# Antibody Fv variants against a Campylobacter cation transporter

Target, a cation transporter from Campylobacter: MRKILVLALLLLSCYAEKTIEISVPSMHCPLCTAIVRKAALSVEGVKKADVSLKERKAVVVADDKVDEKELLKAVDATGYKGEIK

Starting Fv, heavy and light variable domains: VH: EVQLVQSGAEVKKPGSSVKVSCKASGYTSRYYAYSWVRQAPGQGLEWMGEILPKLDETYYAQKFQGRVTITADESTSTAYMELSSLRSEDTAVYYCARADVLSLGSFAYWGQGTLVTVSS VL: NFMLTQPHSVSESPGKTVTISCTRSSGDIGGELLQWYQQRPGSAPTTVIYRGNKRPSGVPDRFSGSIDSSSNSASLTISGLKTEDEADYYCQSYDEDTFLRVFGGGTKLTVL

Computed backbone of the complex, before any changes:
């Protein structure tokens, strides 16, 4: 029973998540990265957002059901326009 | 343009706490950070921590983790730094500094400093 | 989790050029995250360079900043040195991953 439940949770994690890379070329400071990260995390189903100033990129881990257009809209609303790679 | 005005000098006993305020006035961007930076007599600048009030995020230098608490009150445009378990080594001038997207993360605005003296 | 190392003091004559170094102990020195502050005695610091080589409005063009990736360091250069440039100078950067700020130890510039 426990081994089947643990395996099912691992499989659900593998199928339930996707990684979305967003190019955000207009980020120019550490405050920009914090703003973009907060915006991505505000979207329901987003689990993690790693934002790099050096790479001008946000790497977002989210549920498979998360609408990439809604994620991009949230990022764009910050004023730091994003583009999905 | 932003002006930062800090609370007045304080004299504290070892083991007590101090809370310094930093009131901002003037035009500000939507996103900004308050940092607290201290300077012991004859010594360099030491970053203590930073709050981003609009994002509900706070960061602390490891040296001060557990002793410093940084808060902000958006309704009064005031940031606070509280340092507990004071020691004589905490005698310093405490500055608030403000960064925003217009300053590209640099400290464009500094308070006048607050001298905190810890003596028996 | 890194340190920024500056010389303790430098001195030079009026009209000459001085360079103050700032060396990062680990990780790449990123010019986009590198600032320089000037602090005159009894005053709060002010920004003289941001993003490695940019000057705020009102800072004279005799102040310049540069990055040397091979030595993992930044430099503040002040040409045409004036007595009013006598101050303490601090470099400051961010750890991009932890969002923590780090100041260099500071450099006392004496103008003789």
């Amino acid at each position: 029973m426990r081994k089947i439940l643990v395996l099912a949770l691992l499989l659900l994690s593998c199928y339930a998540e996707k990684t979305i890379e967003i190019s955000v070329p207009s980020m120019h400071c550490p405050l920009c990265t914090a703003i973009v990260r907060k915006a991505a995390l505000s979207v329901e189903g987003v689990k993690k957002a790693d934002v790099s100033l050096k790479e001008r990129k946000a790497v977002v881990v989210a549920d498979d059901k998360v609408d990439e257009k809604e994620l991009l809209k949230a990022v764009d609303a910050t004023g730091y326009k994003g583009e999905i790679k | 343009e932003v002006q930062l005005v800090q609370s007045g000098a304080e004299v504290k006993k070892p083991g007590s706490s101090v809370k310094v305020s930093c009131k901002a006035s003037g035009y500000t961007s939507r996103y900004y950070a308050y940092s607290w930076v201290r300077q012991a007599p004859g010594q360099g600048l030491e970053w203590m921590g930073e709050i981003l009030p609009k994002l509900d995020e706070t960061y602390y230098a490891q040296k001060f983790q557990g002793r410093v608490t940084i808060t902000a009150d958006e309704s009064t445009s005031t940031a606070y730094m509280e340092l507990s378990s004071l020691r004589s080594e905490d005698t310093a001038v405490y500055y608030c500094a403000r960064a925003d997207v217009l300053s590209l993360g640099s400290f464009a605005y500094w308070g006048q400093g607050t001298l905190v003296t810890v003596s028996s | 989790n890194f340190m920024l190392t500056q010389p303790h003091s430098v001195s030079e004559s009026p009209g000459k050029t001085v360079t103050i170094s700032c060396t990062r102990s680990s990780g790449d020195i990123g010019g986009e995250l590198l600032q320089w502050y000037q602090q005159r005695p009894g005053s709060a610091p002010t920004t003289v360079i941001y993003r490695g080589n940019k000057r705020p409005s009102g800072v004279p063009d005799r102040f310049s900043g540069s990055i040397d990736s091979s030595s993992n360091s930044a430099s503040l250069t002040i040409s045409g040195l004036k007595t009013e440039d006598e101050a303490d100078y601090y470099c400051q950067s961010y750890d991009e991953d932890t969002f923590l700020r780090v100041f260099g130890g500071g450099t006392k510039l004496t103008v003789l």

The site centres on the target's P30 to K38 helix and the preceding loop residues H28 and C29, flanked by L53, K54 and R56 and by A77 to Y80. Binder residues are marked heavy or light and numbered sequentially along each chain. All structures and binding effects here, however plausible, are computed and not measured.

Round 1. Binding with heavy E57W, heavy D100Y, light Y94M and light E96Y is predicted to worsen. In the starting design, heavy E57 forms a salt bridge with target R37 and light Y94 rests against target P30. Tryptophan cannot keep that charge pair, which may contribute, but the variant cannot be placed reliably and no mutation is isolated.

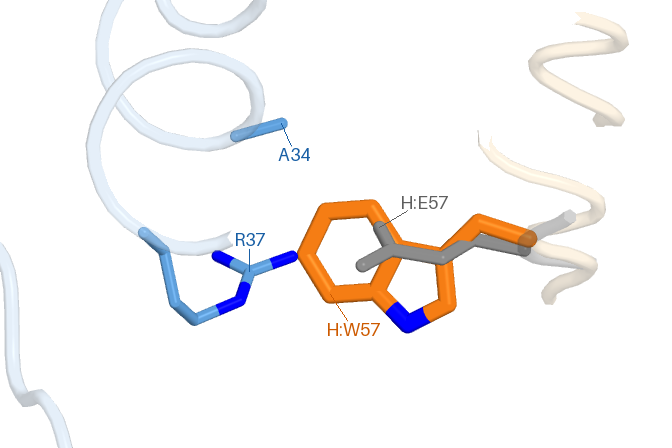
Heavy E57W overlaid on the earlier pose near target A34 and R37, with the old side chain gray, the new one orange and target residues blue. Throughout, dashed lines are the polar contacts of just the one model drawn; a bond that most other predictions lack is treated as absent in the text.

Round 2. For heavy A33L, heavy Y59K, light Y94T and light E96R, the prediction is that binding worsens. Light E96 lies at the edge of target L53 and K54, so arginine could bring like charges together. The new binding geometry is uncertain, and any of the four may be responsible.

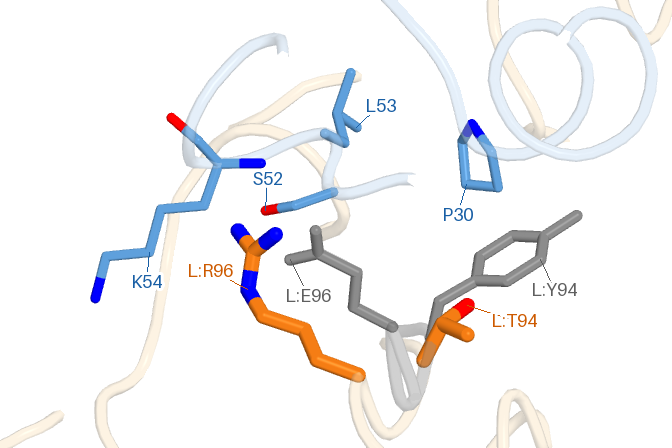
Light Y94T and E96R overlaid on the earlier pose, with target P30, L53 and K54.

Round 3. Predicted consequence of heavy Y34F, heavy D56G, heavy A99E and light Y94Q: weakened binding. Heavy A99 grazes target L31, and a charged glutamate may sit poorly beside that leucine. No dependable model of the new complex is available to check this.

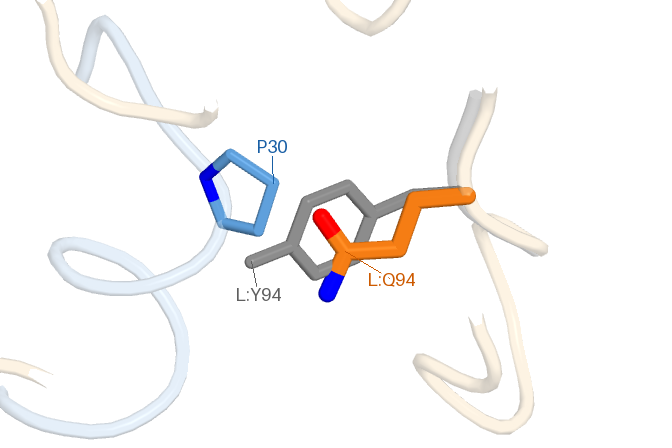
Light Y94Q overlaid on the earlier pose, with target P30.

Round 4. Here light Y94R lowers predicted binding. The tyrosine lies against target P30, while the arginine's placement is unresolved. A long, charged side chain plausibly makes a poor neighbour for the nonpolar proline ring.

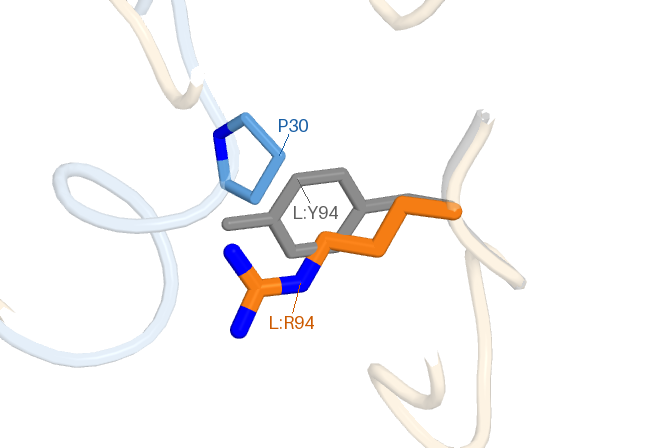
Light Y94R overlaid on the earlier pose, with target P30.

Round 5. The light Y94Q variant is predicted to bind the target better, and it becomes the running best. Glutamine keeps the contact with target P30, and heavy L104 now meets target H28. A slimmer, neutral side chain may let the neighbouring loops settle closer. This also suggests that the loss in round 3 involves its heavy mutations.

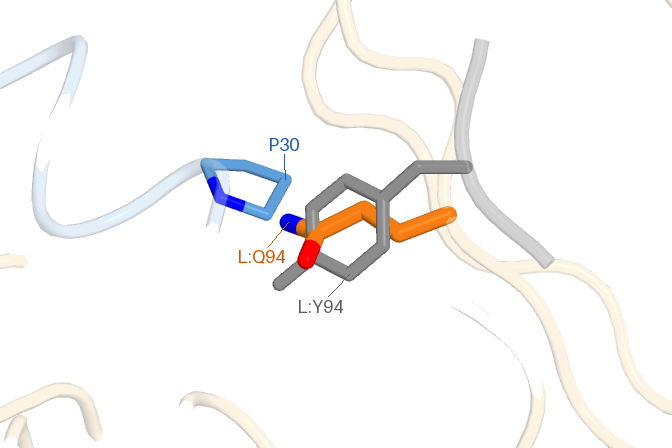
Light Y94Q beside target P30.

Round 6. The modelled complex suggests that heavy D100G with heavy G105A tightens binding versus the running best, and both carry forward. Heavy position 100 gives up a marginal contact with target L31, while heavy 105 still just grazes target C29. Elsewhere, heavy R30 gains a hydrogen bond to the target A77 backbone, heavy Y31 meets target T78, and heavy Y59 meets target L31. Heavy L104 leaves target H28, and target R56 loses both a salt bridge with light E32 and an unfavourable approach to light R51. Removing a carboxylate near a leucine may help, but the two mutations are not separated.

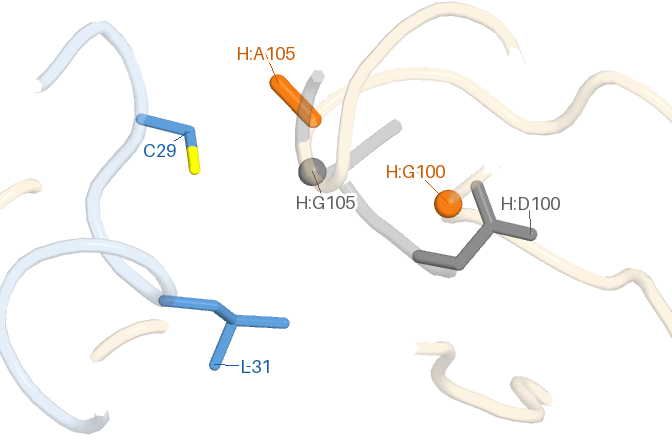
Heavy G105A and D100G with target C29 and L31.

Round 7. Binding with heavy E50R, heavy L55E, heavy S103D and light D28G is predicted to worsen sharply. In the running best, heavy L55 lies across target A34, I35 and K38 and makes a backbone hydrogen bond to that lysine. Glutamate probably suits this largely nonpolar surface poorly, although the other mutations also alter charge near the target and the new contacts are unknown.

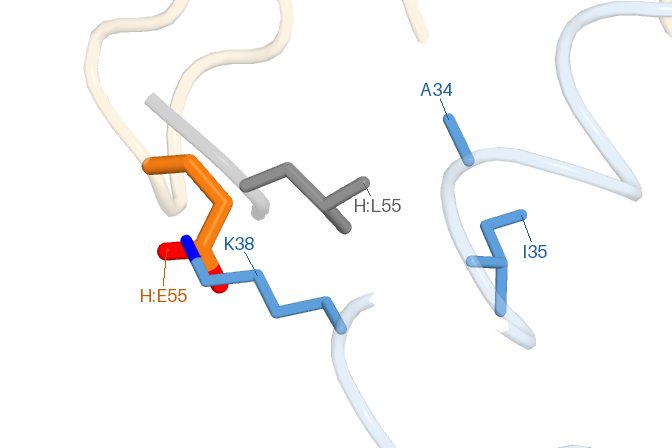
Heavy L55E overlaid on the earlier pose, with target A34, I35 and K38.

Round 8. For heavy L104F with light D28Y, the computed result is much worse binding. Phenylalanine keeps the leucine's contacts with target C29 and L31 and adds target I35, while light position 28 loses its faint contact with target K54. Light E32 and L33 gain packing, but the hydrogen bonds from heavy R30 to target A77 and heavy L55 to target K38 disappear. The larger ring may shift the heavy chain out of place.

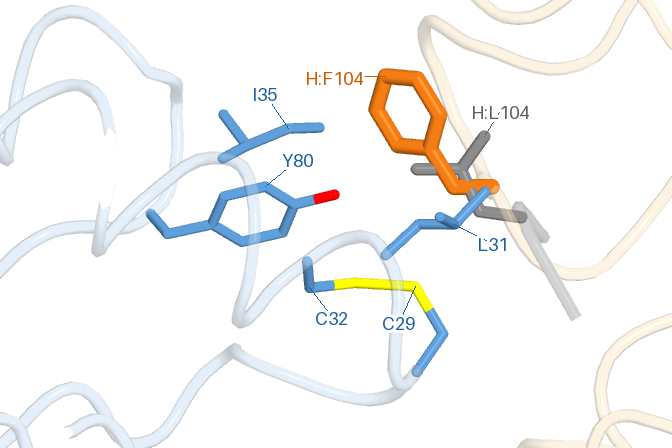
Heavy L104F among target C29, L31, C32, I35 and Y80.

Round 9. Expected consequence of heavy K54E, light R51S, light Q94L and light F99Q: greatly weakened binding. Beforehand, light R51 contacts target H28, light Q94 contacts target P30, and light F99 covers target P30, L31 and A34. The variant has no trustworthy pose, so loss of that aromatic cover is only one possible cause.

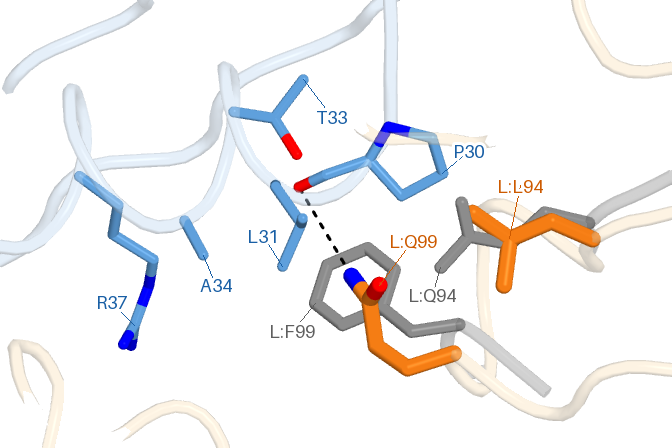
Light F99Q and Q94L with target P30, L31 and A34.

Round 10. Here heavy S29F with heavy A105G lowers predicted binding steeply. Heavy S29 has no lasting target contact, and heavy A105 only brushes target C29. These contacts do not explain the loss, and the new ones are unresolved.

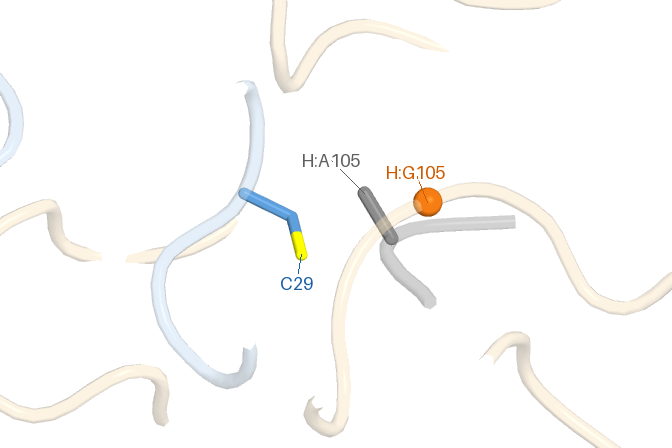
Heavy A105G overlaid on the earlier pose, with target C29.

Round 11. The variant with heavy L104V and light D28T is predicted to bind far worse. Valine keeps target L31 but loses target C29, which light L33 now touches, and the threonine makes no stable contact in place of the aspartate's brush with target K54. Together with round 8, this suggests that leucine's size suits heavy 104. Both rounds also remove light D28, however, so its charge could matter instead.

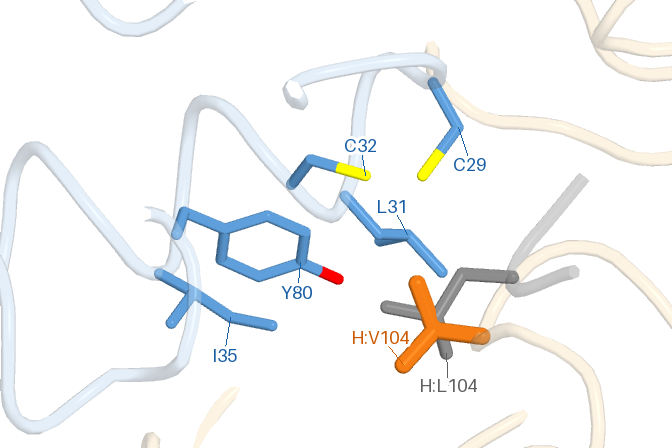
Heavy L104V among target C29, L31, C32, I35 and Y80.

Round 12. The modelled complex suggests that heavy P53V, V101A, L102P and A105G together tighten binding, and this variant becomes the running best. Heavy positions 53 and 101 stay off the target, heavy P102 newly grazes target H28, and heavy 105 remains at the edge of target C29. Such small changes do not explain the gain, which may come from loop shape. Glycine is evidently acceptable at heavy 105 here, which casts suspicion on heavy S29F in round 10.

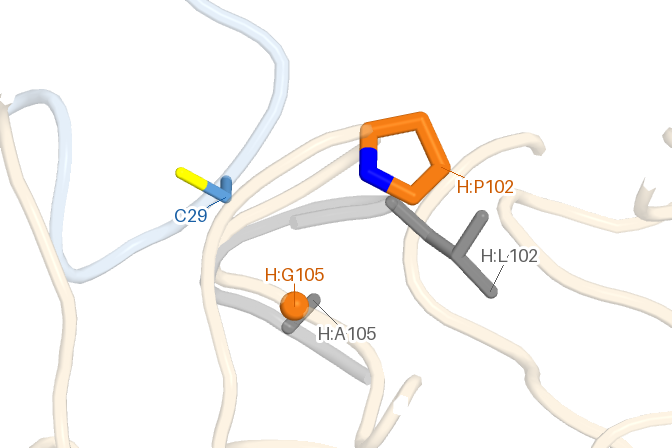
Heavy A105G and L102P with target C29.

Round 13. Binding with light F99W is computed to worsen greatly. Phenylalanine fits against target P30, L31 and A34, whereas the tryptophan variant cannot be positioned with confidence. Since both are aromatic, the likely problem is the indole's size or shape.

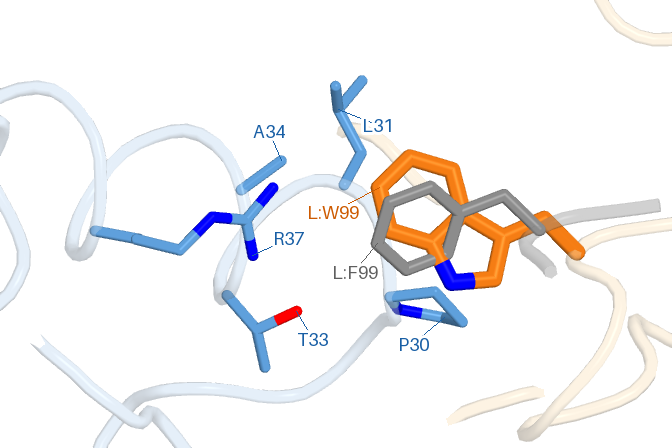
Light F99W with target P30, L31, T33, A34 and R37.

Round 14. For heavy E50V with light Q94Y, the prediction is far worse binding. Valine sits more fully on target L31 than glutamate does, and tyrosine reaches target C29 as well as P30. Packing also appears at target I35 and Y80, yet heavy L104 leaves target C29 and the same hydrogen bonds are lost as in round 8. Extra packing seems not to compensate. Round 5 points to the tyrosine, though the valine may contribute.

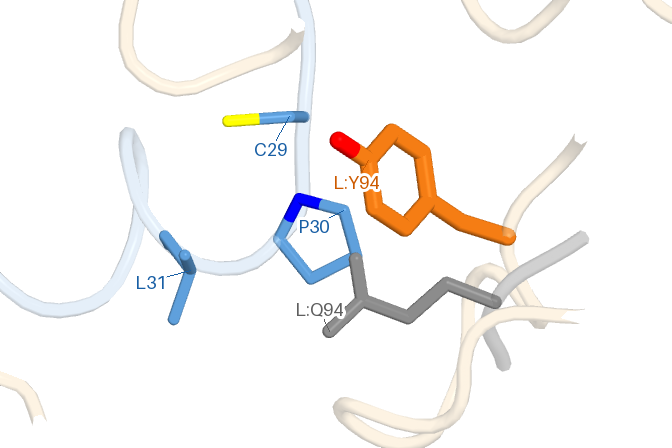
Light Q94Y with target C29, P30 and L31.

Round 15. Predicted consequence of heavy R30G: severely weakened binding. Arginine hydrogen bonds to the backbone of target A77 and T78 and leans on the latter, while glycine makes no lasting contact. Heavy Y31 also loses target T78, and heavy Y59 and light F99 lose target L31, although light L33 gains target L53. The arginine probably anchors this edge and steadies the wider interface.

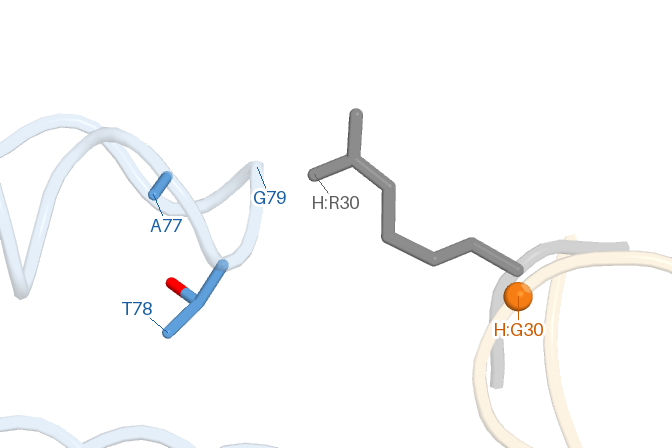
Heavy R30G with target A77, T78 and G79.

The best design overall is the round 12 variant: VH: EVQLVQSGAEVKKPGSSVKVSCKASGYTSRYYAYSWVRQAPGQGLEWMGEILVKLDETYYAQKFQGRVTITADESTSTAYMELSSLRSEDTAVYYCARAGAPSLGSFAYWGQGTLVTVSS VL: NFMLTQPHSVSESPGKTVTISCTRSSGDIGGELLQWYQQRPGSAPTTVIYRGNKRPSGVPDRFSGSIDSSSNSASLTISGLKTEDEADYYCQSQDEDTFLRVFGGGTKLTVL

It differs from the start by heavy P53V, D100G, V101A and L102P and light Y94Q. It is predicted to bind far better than the start, with a confidently modelled interface.

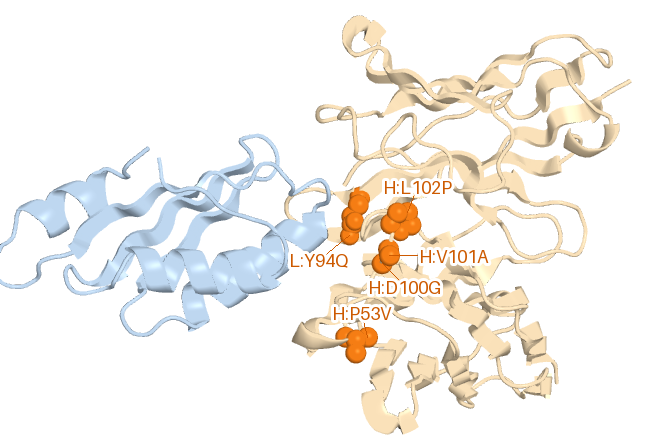
The final complex, target pale blue and binder pale orange, with side chains that differ from the start as orange spheres.

The predictions favour closely fitted nonpolar cover on the target helix. Heavy L52, Y59 and L104 and light F99 surround target L31, heavy L55 spans target A34, I35 and K38, and heavy Y31 bridges target I35 and T78. At the rim, light D28 and E32 form salt bridges with target K54 and R56, light R51 meets target H28, and light E96 meets target L53.

Single mutations give the firmest predicted preferences: arginine over glycine at heavy 30 to reach the target backbone, phenylalanine over tryptophan at light 99, and neutral glutamine over tyrosine or arginine at light 94, beside target P30. Grouped mutations more tentatively favour leucine at heavy 55 and 104 and acidic residues at light 28 and 96. The models argue against new charges on the nonpolar patch, and against added packing that costs the hydrogen bonds of heavy R30 and L55.